Researcher: The surface this antibody Fv covers is largely helical, with acidic and nonpolar side chains and loops at its edges. It belongs to YybR, a putative bacterial HTH-type transcriptional regulator.

The target sequence: MTETKTDLKIPRPGTPVRGSKSGQPIMVLFDLIGRRWSMGILWNLSDGNRTFRDLQDRCGSASPSVLNTRLKELRAAGLIYNAEKGYALTEDGQQLFERLEPLGDWAAGWVEKLQ

The starting Fv: VH: QVQLVQSGAEVKKPGASVKVSCKASGYSAWFVDYNWVRQAPRQGLEWMGMIPVFDGEARYAQKFKDRVTMTRDTSTSTVYMELSSLRSEDTAVYYCARVRLGGKRPPENYWGQGTLVTVSS VL: DIVMTQTPLSLSVTPGQPASISCRSSESLDLDNGNNALYWYLHKPGQPPQLLIYLASNRYSGVPDRFSGSGSGTDFTLKISRVEAEDVGVYYCMQTIKPPNTFGGGTKVEIK

A model of the two together, with the target as the first chain:
């Protein structure tokens, strides 16, 4: 890989992110996972590895360029890695996904009450 | 518990379209998808496509891609499958299923009761 | 598409006797984490399909322990240690490793 971390523009603790000029850890996380398809990638990797092509097929109409950028960001954040048969969640990625599941379920129910 | 209730049986002529609904009640979930599976008489089960809750962007089996549309109405917790340009070989029972993959939770596997669609001249 | 081949096509079993159903995929279903993207369903006429086994070897909630799944890669087996009258129906394997999800052709299990 010839790109540096600064070229990927991933959020870093202590630097400004959406919702936090000081780079609060929770807001760093939200800025990362709130990017289009980031959570979809985590979900599609939650039961095992997927190739780039498999993820492209599963993430709807994501362009190859955008999908590749999302994957590089998640890898640089230590949430996914390249395995022999494609991308997979790291231990941190798996733990993050397991915490996102109940939060997402709550949010889905909460939004229904707002209707 | 989650229940999936599908719309009633339909009789259609060749060339028409059918839209089957599947209304979910009970526990709401984010990392689930709704799958559509059919079974024609004396045939096996056939996966048609799916629509994830989290992004609402359907994916279709290649066989159906140009004739099927799957949509979701979040305000009513209802998913729809519309199949156009019906042929007699589209006569089948159509099922919706809510599936959860991944994580520590056991998979969700809730099925609707099925909707018979009959295509005849 | 991934082709799923089931054998036998039908099986007539004396009540209380074991049954074994084979499923072979045209490609590996290995997910690299030890799981395999392989599911077993039972479909009884007039009812929706019932999930029996997920990720090749795990029994779904409420499924009797006489059902067990095994296998990896391209070769999978569903075993019923003692077939009961309620087990009659058509059994299907299904893969989820690559879209489109595909089913095997089914194995009809009958009581003799």
């Amino acid at each position: 890989m010839t790109e540096t971390k600064t070229d990927l523009k991933i959020p870093r603790p202590g630097t400004p992110v959406r919702g936090s000029k000081s780079g609060q850890p929770i807001m760093v996380l939200f800025d990362l996972i709130g990017r289009r398809w980031s959570m979809g990638i985590l979900w599609n990797l939650s039961d095992g590895n997927r190739t780039f092509r498999d993820l492209q097929d599963r993430c709807g109409s994501a362009s190859p360029s955008v999908l590749n950028t999302r994957l590089k960001e998640l890898r640089a954040a230590g949430l996914i890695y390249n395995a022999e048969k494609g991308y997979a969640l790291t231990e941190d990625g798996q733990q993050l996904f397991e915490r996102l599941e109940p939060l997402g379920d709550w949010a889905a129910g909460w939004v229904e009450k707002l209707q | 518990q989650v229940q999936l209730v599908q719309s009633g049986a339909e009789v259609k002529k060749p060339g028409a379209s059918v839209k089957v609904s599947c209304k979910a009640s009970g526990y709401s979930a984010w990392f689930v998808d709704y799958n559509w599976v059919r079974q024609a008489p004396r045939q096996g089960l056939e996966w048609m496509g799916m629509i994830p809750v989290f992004d609402g962007e359907a994916r279709y089996a290649q066989k159906f891609k140009d004739r099927v549309t799957m949509t979701r109405d979040t305000s009513t917790s209802t998913v729809y499958m519309e199949l156009s340009s019906l042929r007699s070989e589209d006569t089948a029972v159509y099922y919706c299923a809510r599936v959860r993959l991944g994580g520590k939770r056991p998979p969700e596997n809730y099925w609707g009761q099925g909707t018979l669609v009959t295509v005849s001249s | 598409d991934i082709v799923m081949t089931q054998t036998p096509l039908s099986l007539s079993v004396t009540p209380g006797q074991p049954a074994s159903i084979s499923c072979r995929s045209s490609e590996s279903l290995d997910l690299d984490n030890g799981n395999n993207a392989l599911y077993w369903y039972l479909h009884k006429p007039g009812q929706p399909p019932q999930l029996l086994i997920y990720l090749a070897s795990n029994r779904y909630s409420g499924v009797p322990d006489r059902f067990s799944g095994s296998g990896s890669g391209t070769d999978f087996t569903l075993k019923i240690s003692r077939v009961e009258a309620e087990d009659v129906g058509v059994y299907y394997c299904m893969q989820t490793i690559k879209p489109p999800n595909t089913f095997g052709g089914g194995t009809k299990v009958e009581i003799k």

Modeller: Every structure here is computed, and every effect on binding is a judgement drawn from the predicted interface, not a measurement. Numbering is sequential along each chain. Binder residues are marked VH or VL; the rest are the target's.

Researcher: As a first step, would one anticipate weaker binding with tyrosine in place of VH Phe54?

Modeller: No, comparable binding is anticipated. Phenylalanine rests on Gly40 and Trp43; tyrosine rests on Met39 and Gly40 and hydrogen-bonds to the Gly40 backbone. That looks like an even trade, and the starting design remains the current lead.

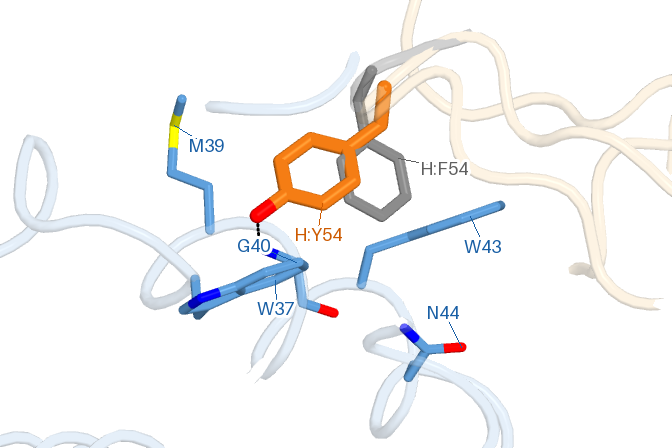
Tyrosine (orange) in place of VH Phe54 (gray), with target residues in blue, including Met39, Gly40 and Trp43. Each close-up shows one of several predicted models, with close polar atoms joined by dashes; the description keeps to bonds found in a majority of the models.

Researcher: What would you expect from alanine in place of VH Val32?

Modeller: Probably no change in binding. Either side chain only grazes Trp43. The Fv shifts, gaining contacts with Glu101 and Asp47 while losing others with Asp105, Ala108 and Glu112. Valine stays.

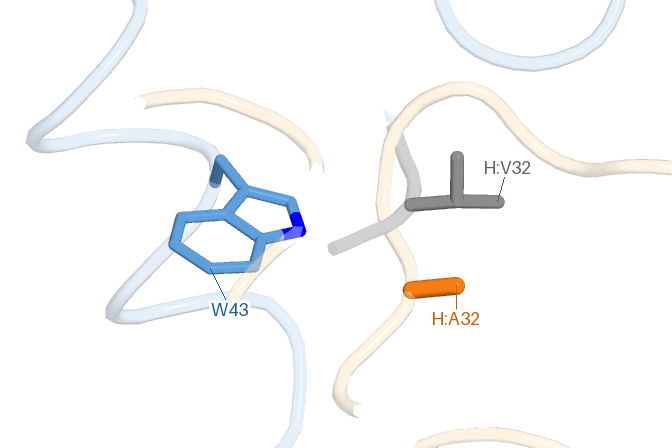
Alanine in place of VH Val32, with target Trp43.

Researcher: Does tyrosine in place of VH Arg59 compromise recognition?

Modeller: No, predicted recognition is unaffected. Arginine lies against Arg58 and Cys59 and hydrogen-bonds to the Arg58 backbone, whereas tyrosine finds no lasting contact. Those interactions seem dispensable, but the current lead stands.

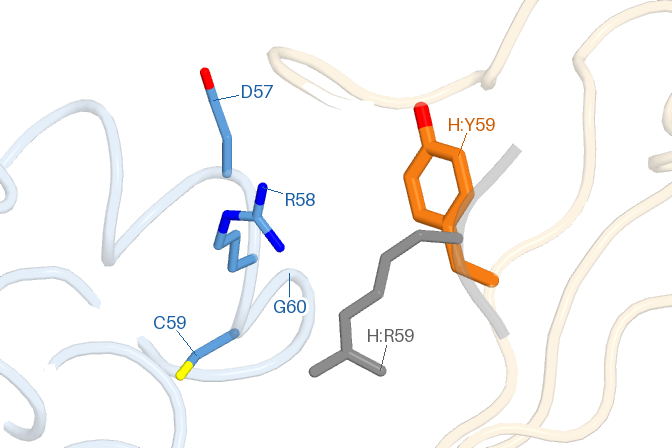
Tyrosine in place of VH Arg59, with target Arg58 and Cys59.

Researcher: What happens with histidine in place of VH Arg105?

Modeller: Predicted binding stays put. A salt bridge to the target's Asp105 disappears and histidine makes no stable contact instead, so that bridge apparently contributes little. The swap is set aside.

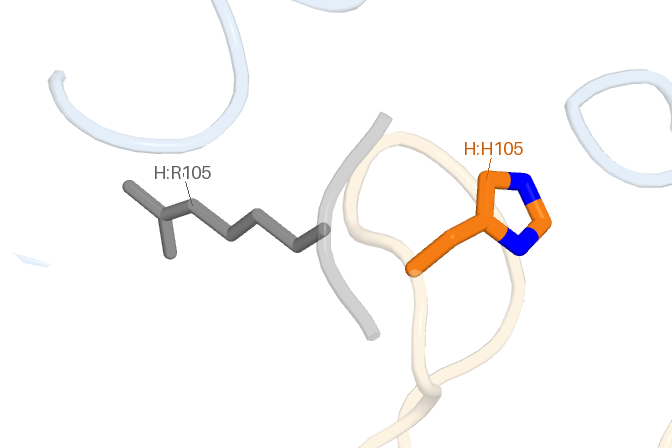
Histidine in place of VH Arg105, with the old binder laid onto the new pose.

Researcher: Would glutamine in place of VH Val32 bind less well?

Modeller: No, similar binding is anticipated, though in a different pose. Valine brushes Trp43 and glutamine merely brushes Glu101, suggesting that this position supplies little grip. The current lead is unchanged.

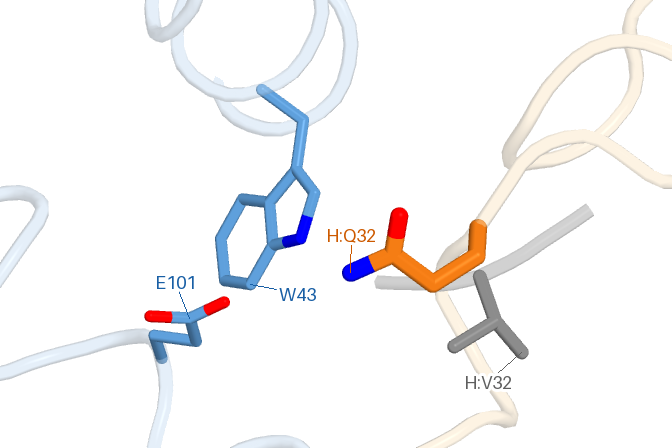
Glutamine in place of VH Val32, with target Trp43 and Glu101.

Researcher: What should tyrosine in place of VH Trp30 do, if anything?

Modeller: It is predicted to strengthen binding, and joins the current lead. Both rings lie on Gly104, with a hydrogen bond from the binder's backbone to Asp105. Elsewhere, VH Phe31 gains Met39, and VH Phe54 and VH Asp55 reach Trp37. The smaller ring may let its neighbours settle closer.

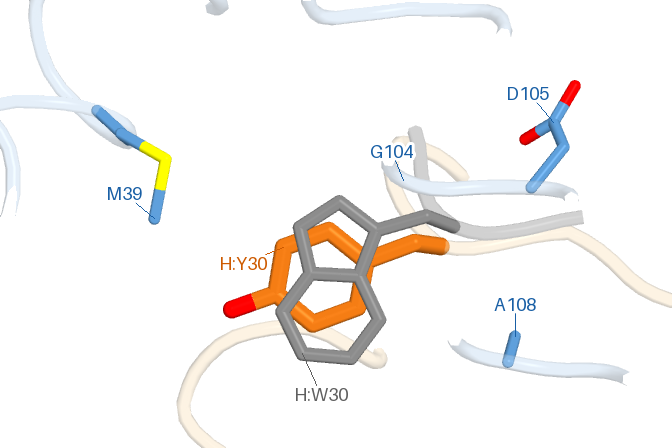
Tyrosine in place of VH Trp30, with target Met39, Gly104 and Asp105.

Researcher: Does tyrosine in place of VH Gly103 compromise recognition?

Modeller: No, modelled recognition is unaffected. Glycine skims Ser46 and Asp47, while tyrosine covers both and Gln94. Other contacts rearrange, with VH Leu101 leaving Trp43 for Asp47, which may offset the added packing. Glycine stays.

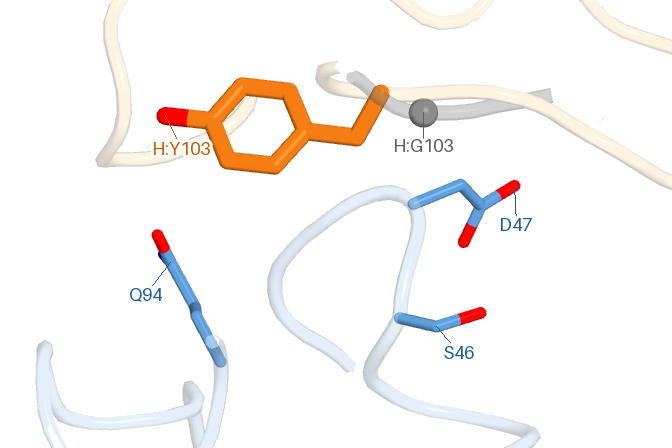
Tyrosine in place of VH Gly103, with target Ser46, Asp47 and Gln94.

Researcher: This step puts lysine in place of VH Leu101. What happens?

Modeller: Predicted binding increases, and the swap is carried forward. Lysine keeps leucine's contact with Trp43, adds packing against Asp47 and hydrogen-bonds to Asn44. A hydrocarbon stem with a charged tip plausibly suits this mixed aromatic and polar patch, despite the like charge of Arg58 nearby.

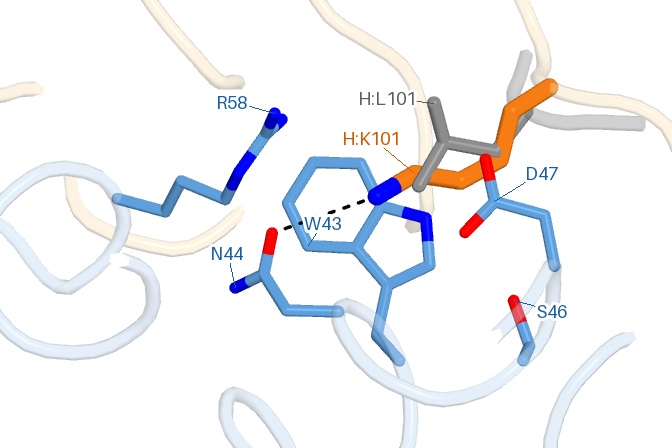
Lysine in place of VH Leu101, with target Trp43, Asn44, Asp47 and Arg58.

Researcher: Would one anticipate weaker binding with glutamate in place of VL Asp32?

Modeller: No, comparable binding is anticipated. Both acids lie against Asn49 and Lys85 and bond to Asn49 through their own backbone. Glutamate gives up a further hydrogen bond to Asn49 at no apparent cost. Aspartate stays.

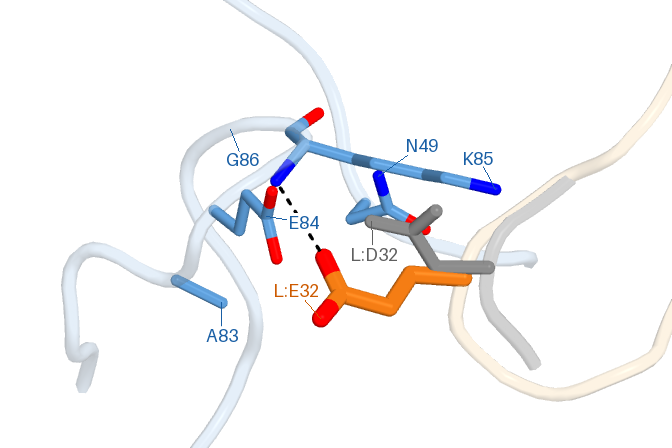
Glutamate in place of VL Asp32, with target Asn49 and Lys85.

Researcher: What would you expect from methionine in place of VH Phe31?

Modeller: Weaker binding is expected, so phenylalanine stays. Its ring nestles among Met39, Trp43, Phe97, Leu100 and Glu101. Methionine misses Leu100, and the binder's contacts with Trp37 go too. A flexible chain probably fills this largely nonpolar hollow less well than a flat ring.

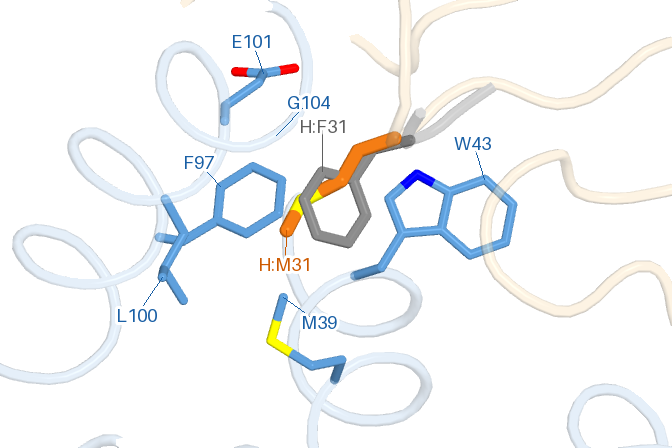
Methionine in place of VH Phe31, with target Met39, Trp43, Phe97 and Leu100.

Researcher: Does arginine in place of VH Tyr30 compromise recognition?

Modeller: Yes, predicted recognition suffers badly, and tyrosine stays. Arginine still meets Gly104, but the backbone hydrogen bond to Asp105 is lost, and VH Phe31 leaves Leu100. Glycine exposes a flat patch on a helix, which an aromatic ring may cover better than a flexible, charged chain.

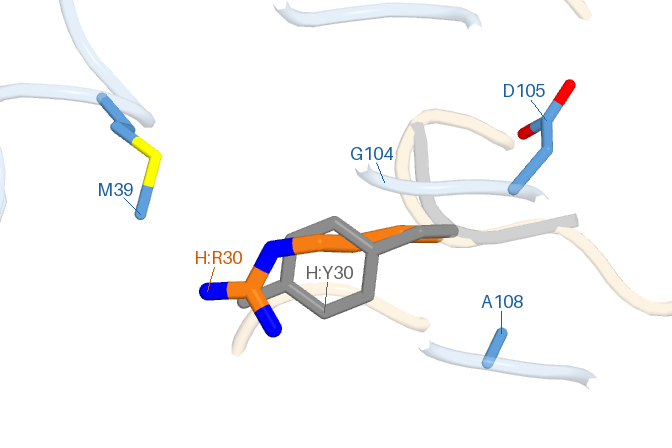
Arginine in place of VH Tyr30, with target Gly104 and Asp105.

Researcher: What happens with methionine in place of VH Pro52?

Modeller: Computed binding decreases, so proline stays. Both touch Trp43, but VH Phe54 and VH Asp55 lose Trp37, and VH Glu57 loses its salt bridge to Arg36. Proline's rigidity may hold this loop in position.

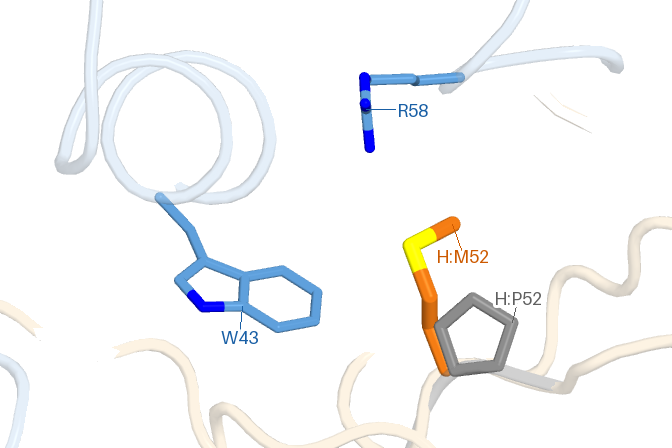
Methionine in place of VH Pro52, with target Trp43 and Arg58.

Researcher: Would aspartate in place of VH Gly102 bind less well?

Modeller: Yes, weaker binding is anticipated, and the swap is dropped. Glycine grazes Ser46 and Asp47, aspartate only Asp47, so direct contacts explain little. Repulsion from Asp47 or reduced backbone freedom could be responsible.

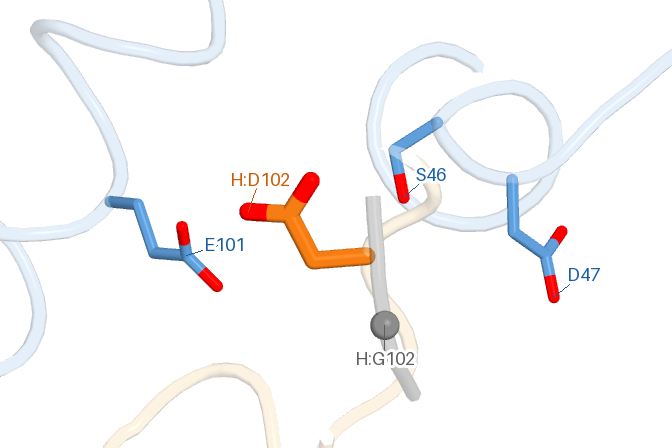
Aspartate in place of VH Gly102, with target Ser46, Asp47 and Glu101.

Researcher: What should lysine in place of VH Arg59 do?

Modeller: Probably nothing, by the prediction. In the current lead, arginine hydrogen-bonds to the Asp57 backbone; lysine leans on Arg58 instead. As with tyrosine, the position appears tolerant. Arginine stays.

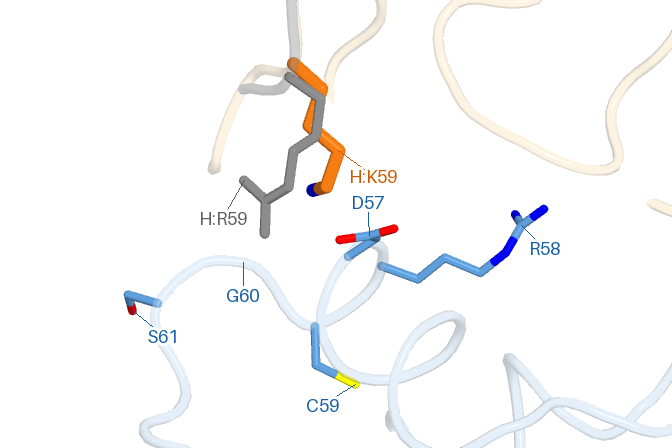
Lysine in place of VH Arg59, with target Asp57 and Arg58.

Researcher: Does histidine in place of VH Phe31 compromise recognition?

Modeller: Yes, modelled recognition is severely compromised. Histidine retains Trp43 and Glu101 and adds a hydrogen bond to Trp43, but loses Met39, Phe97 and Leu100. Together with methionine's milder loss, this suggests that nonpolar bulk matters most here. Phenylalanine stays.

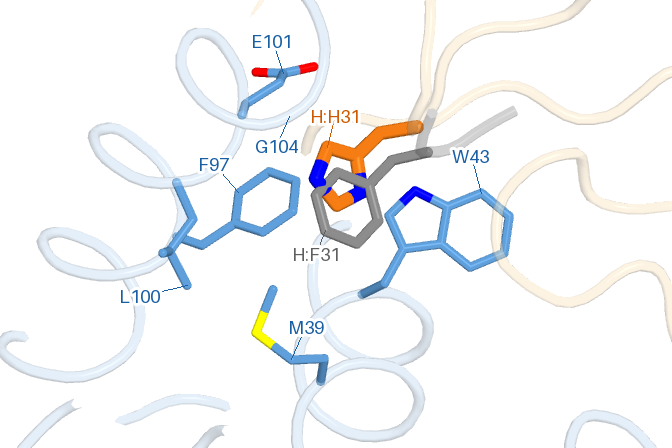
Histidine in place of VH Phe31, with target Met39, Trp43, Phe97 and Leu100.

Researcher: This step puts glutamine in place of VH Arg100. What happens?

Modeller: Predicted binding falls sharply, so arginine stays. It lies along Glu101 and forms salt bridges with Glu101 and Asp105, while glutamine offers only a hydrogen bond to Glu101. These acids, a helical turn apart, seem to need a long, positive partner here.

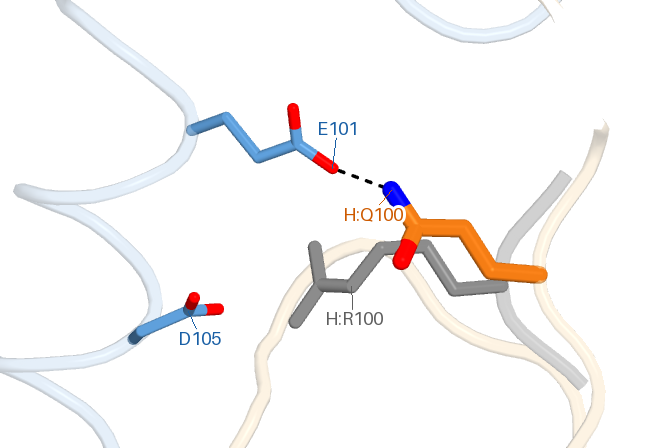
Glutamine in place of VH Arg100, with target Glu101 and Asp105.

Researcher: Would one anticipate weaker binding with leucine in place of VL Pro99?

Modeller: No, better binding is anticipated, and this becomes the current lead. Proline has no persistent contact by this stage, whereas leucine reaches Asp57 and Arg58. VH Lys101 also no longer sits close to Arg58's charge. Added packing and eased repulsion may both help.

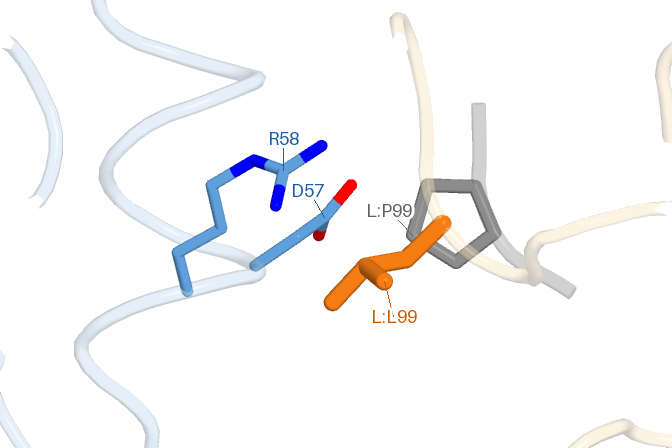
Leucine in place of VL Pro99, with target Asp57 and Arg58.

Researcher: Which design is best overall?

Modeller: The one combining tyrosine in place of VH Trp30, lysine in place of VH Leu101 and leucine in place of VL Pro99. It is predicted to bind far better than the start, with a confidently modelled interface.

Its sequence: VH: QVQLVQSGAEVKKPGASVKVSCKASGYSAYFVDYNWVRQAPRQGLEWMGMIPVFDGEARYAQKFKDRVTMTRDTSTSTVYMELSSLRSEDTAVYYCARVRKGGKRPPENYWGQGTLVTVSS VL: DIVMTQTPLSLSVTPGQPASISCRSSESLDLDNGNNALYWYLHKPGQPPQLLIYLASNRYSGVPDRFSGSGSGTDFTLKISRVEAEDVGVYYCMQTIKLPNTFGGGTKVEIK

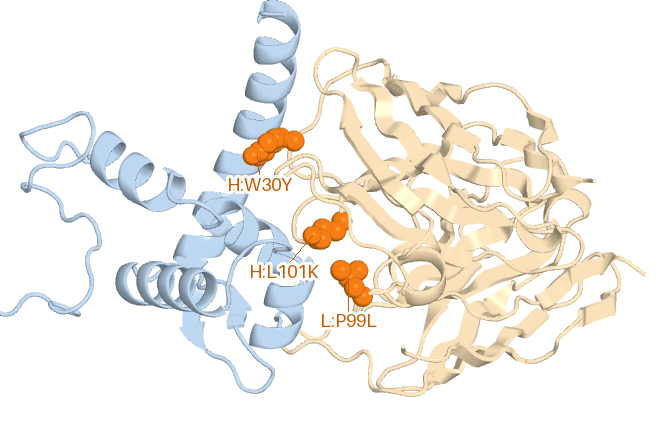
The final complex, with the target pale blue, the binder pale orange and side chains that differ from the start as orange spheres.

Researcher: What does this target want from a binder?

Modeller: The predictions favor a large nonpolar ring at VH 31 beside Trp43, Phe97 and Leu100, and arginine at VH 100 bridging Glu101 and Asp105. They favor an aromatic at VH 30 over Gly104, with tyrosine ahead of tryptophan. Around that core, they prefer proline at VH 52, lysine at VH 101, glycine at VH 102 and leucine at VL 99.

They disfavor arginine at VH 30, a polar or flexible side chain at VH 31, methionine at VH 52, losing the charge at VH 100 and an acid at VH 102. Swaps at VH 32, 54, 59, 103 and 105 and VL 32 make little predicted difference, so a contact gained or lost is not enough to judge a design.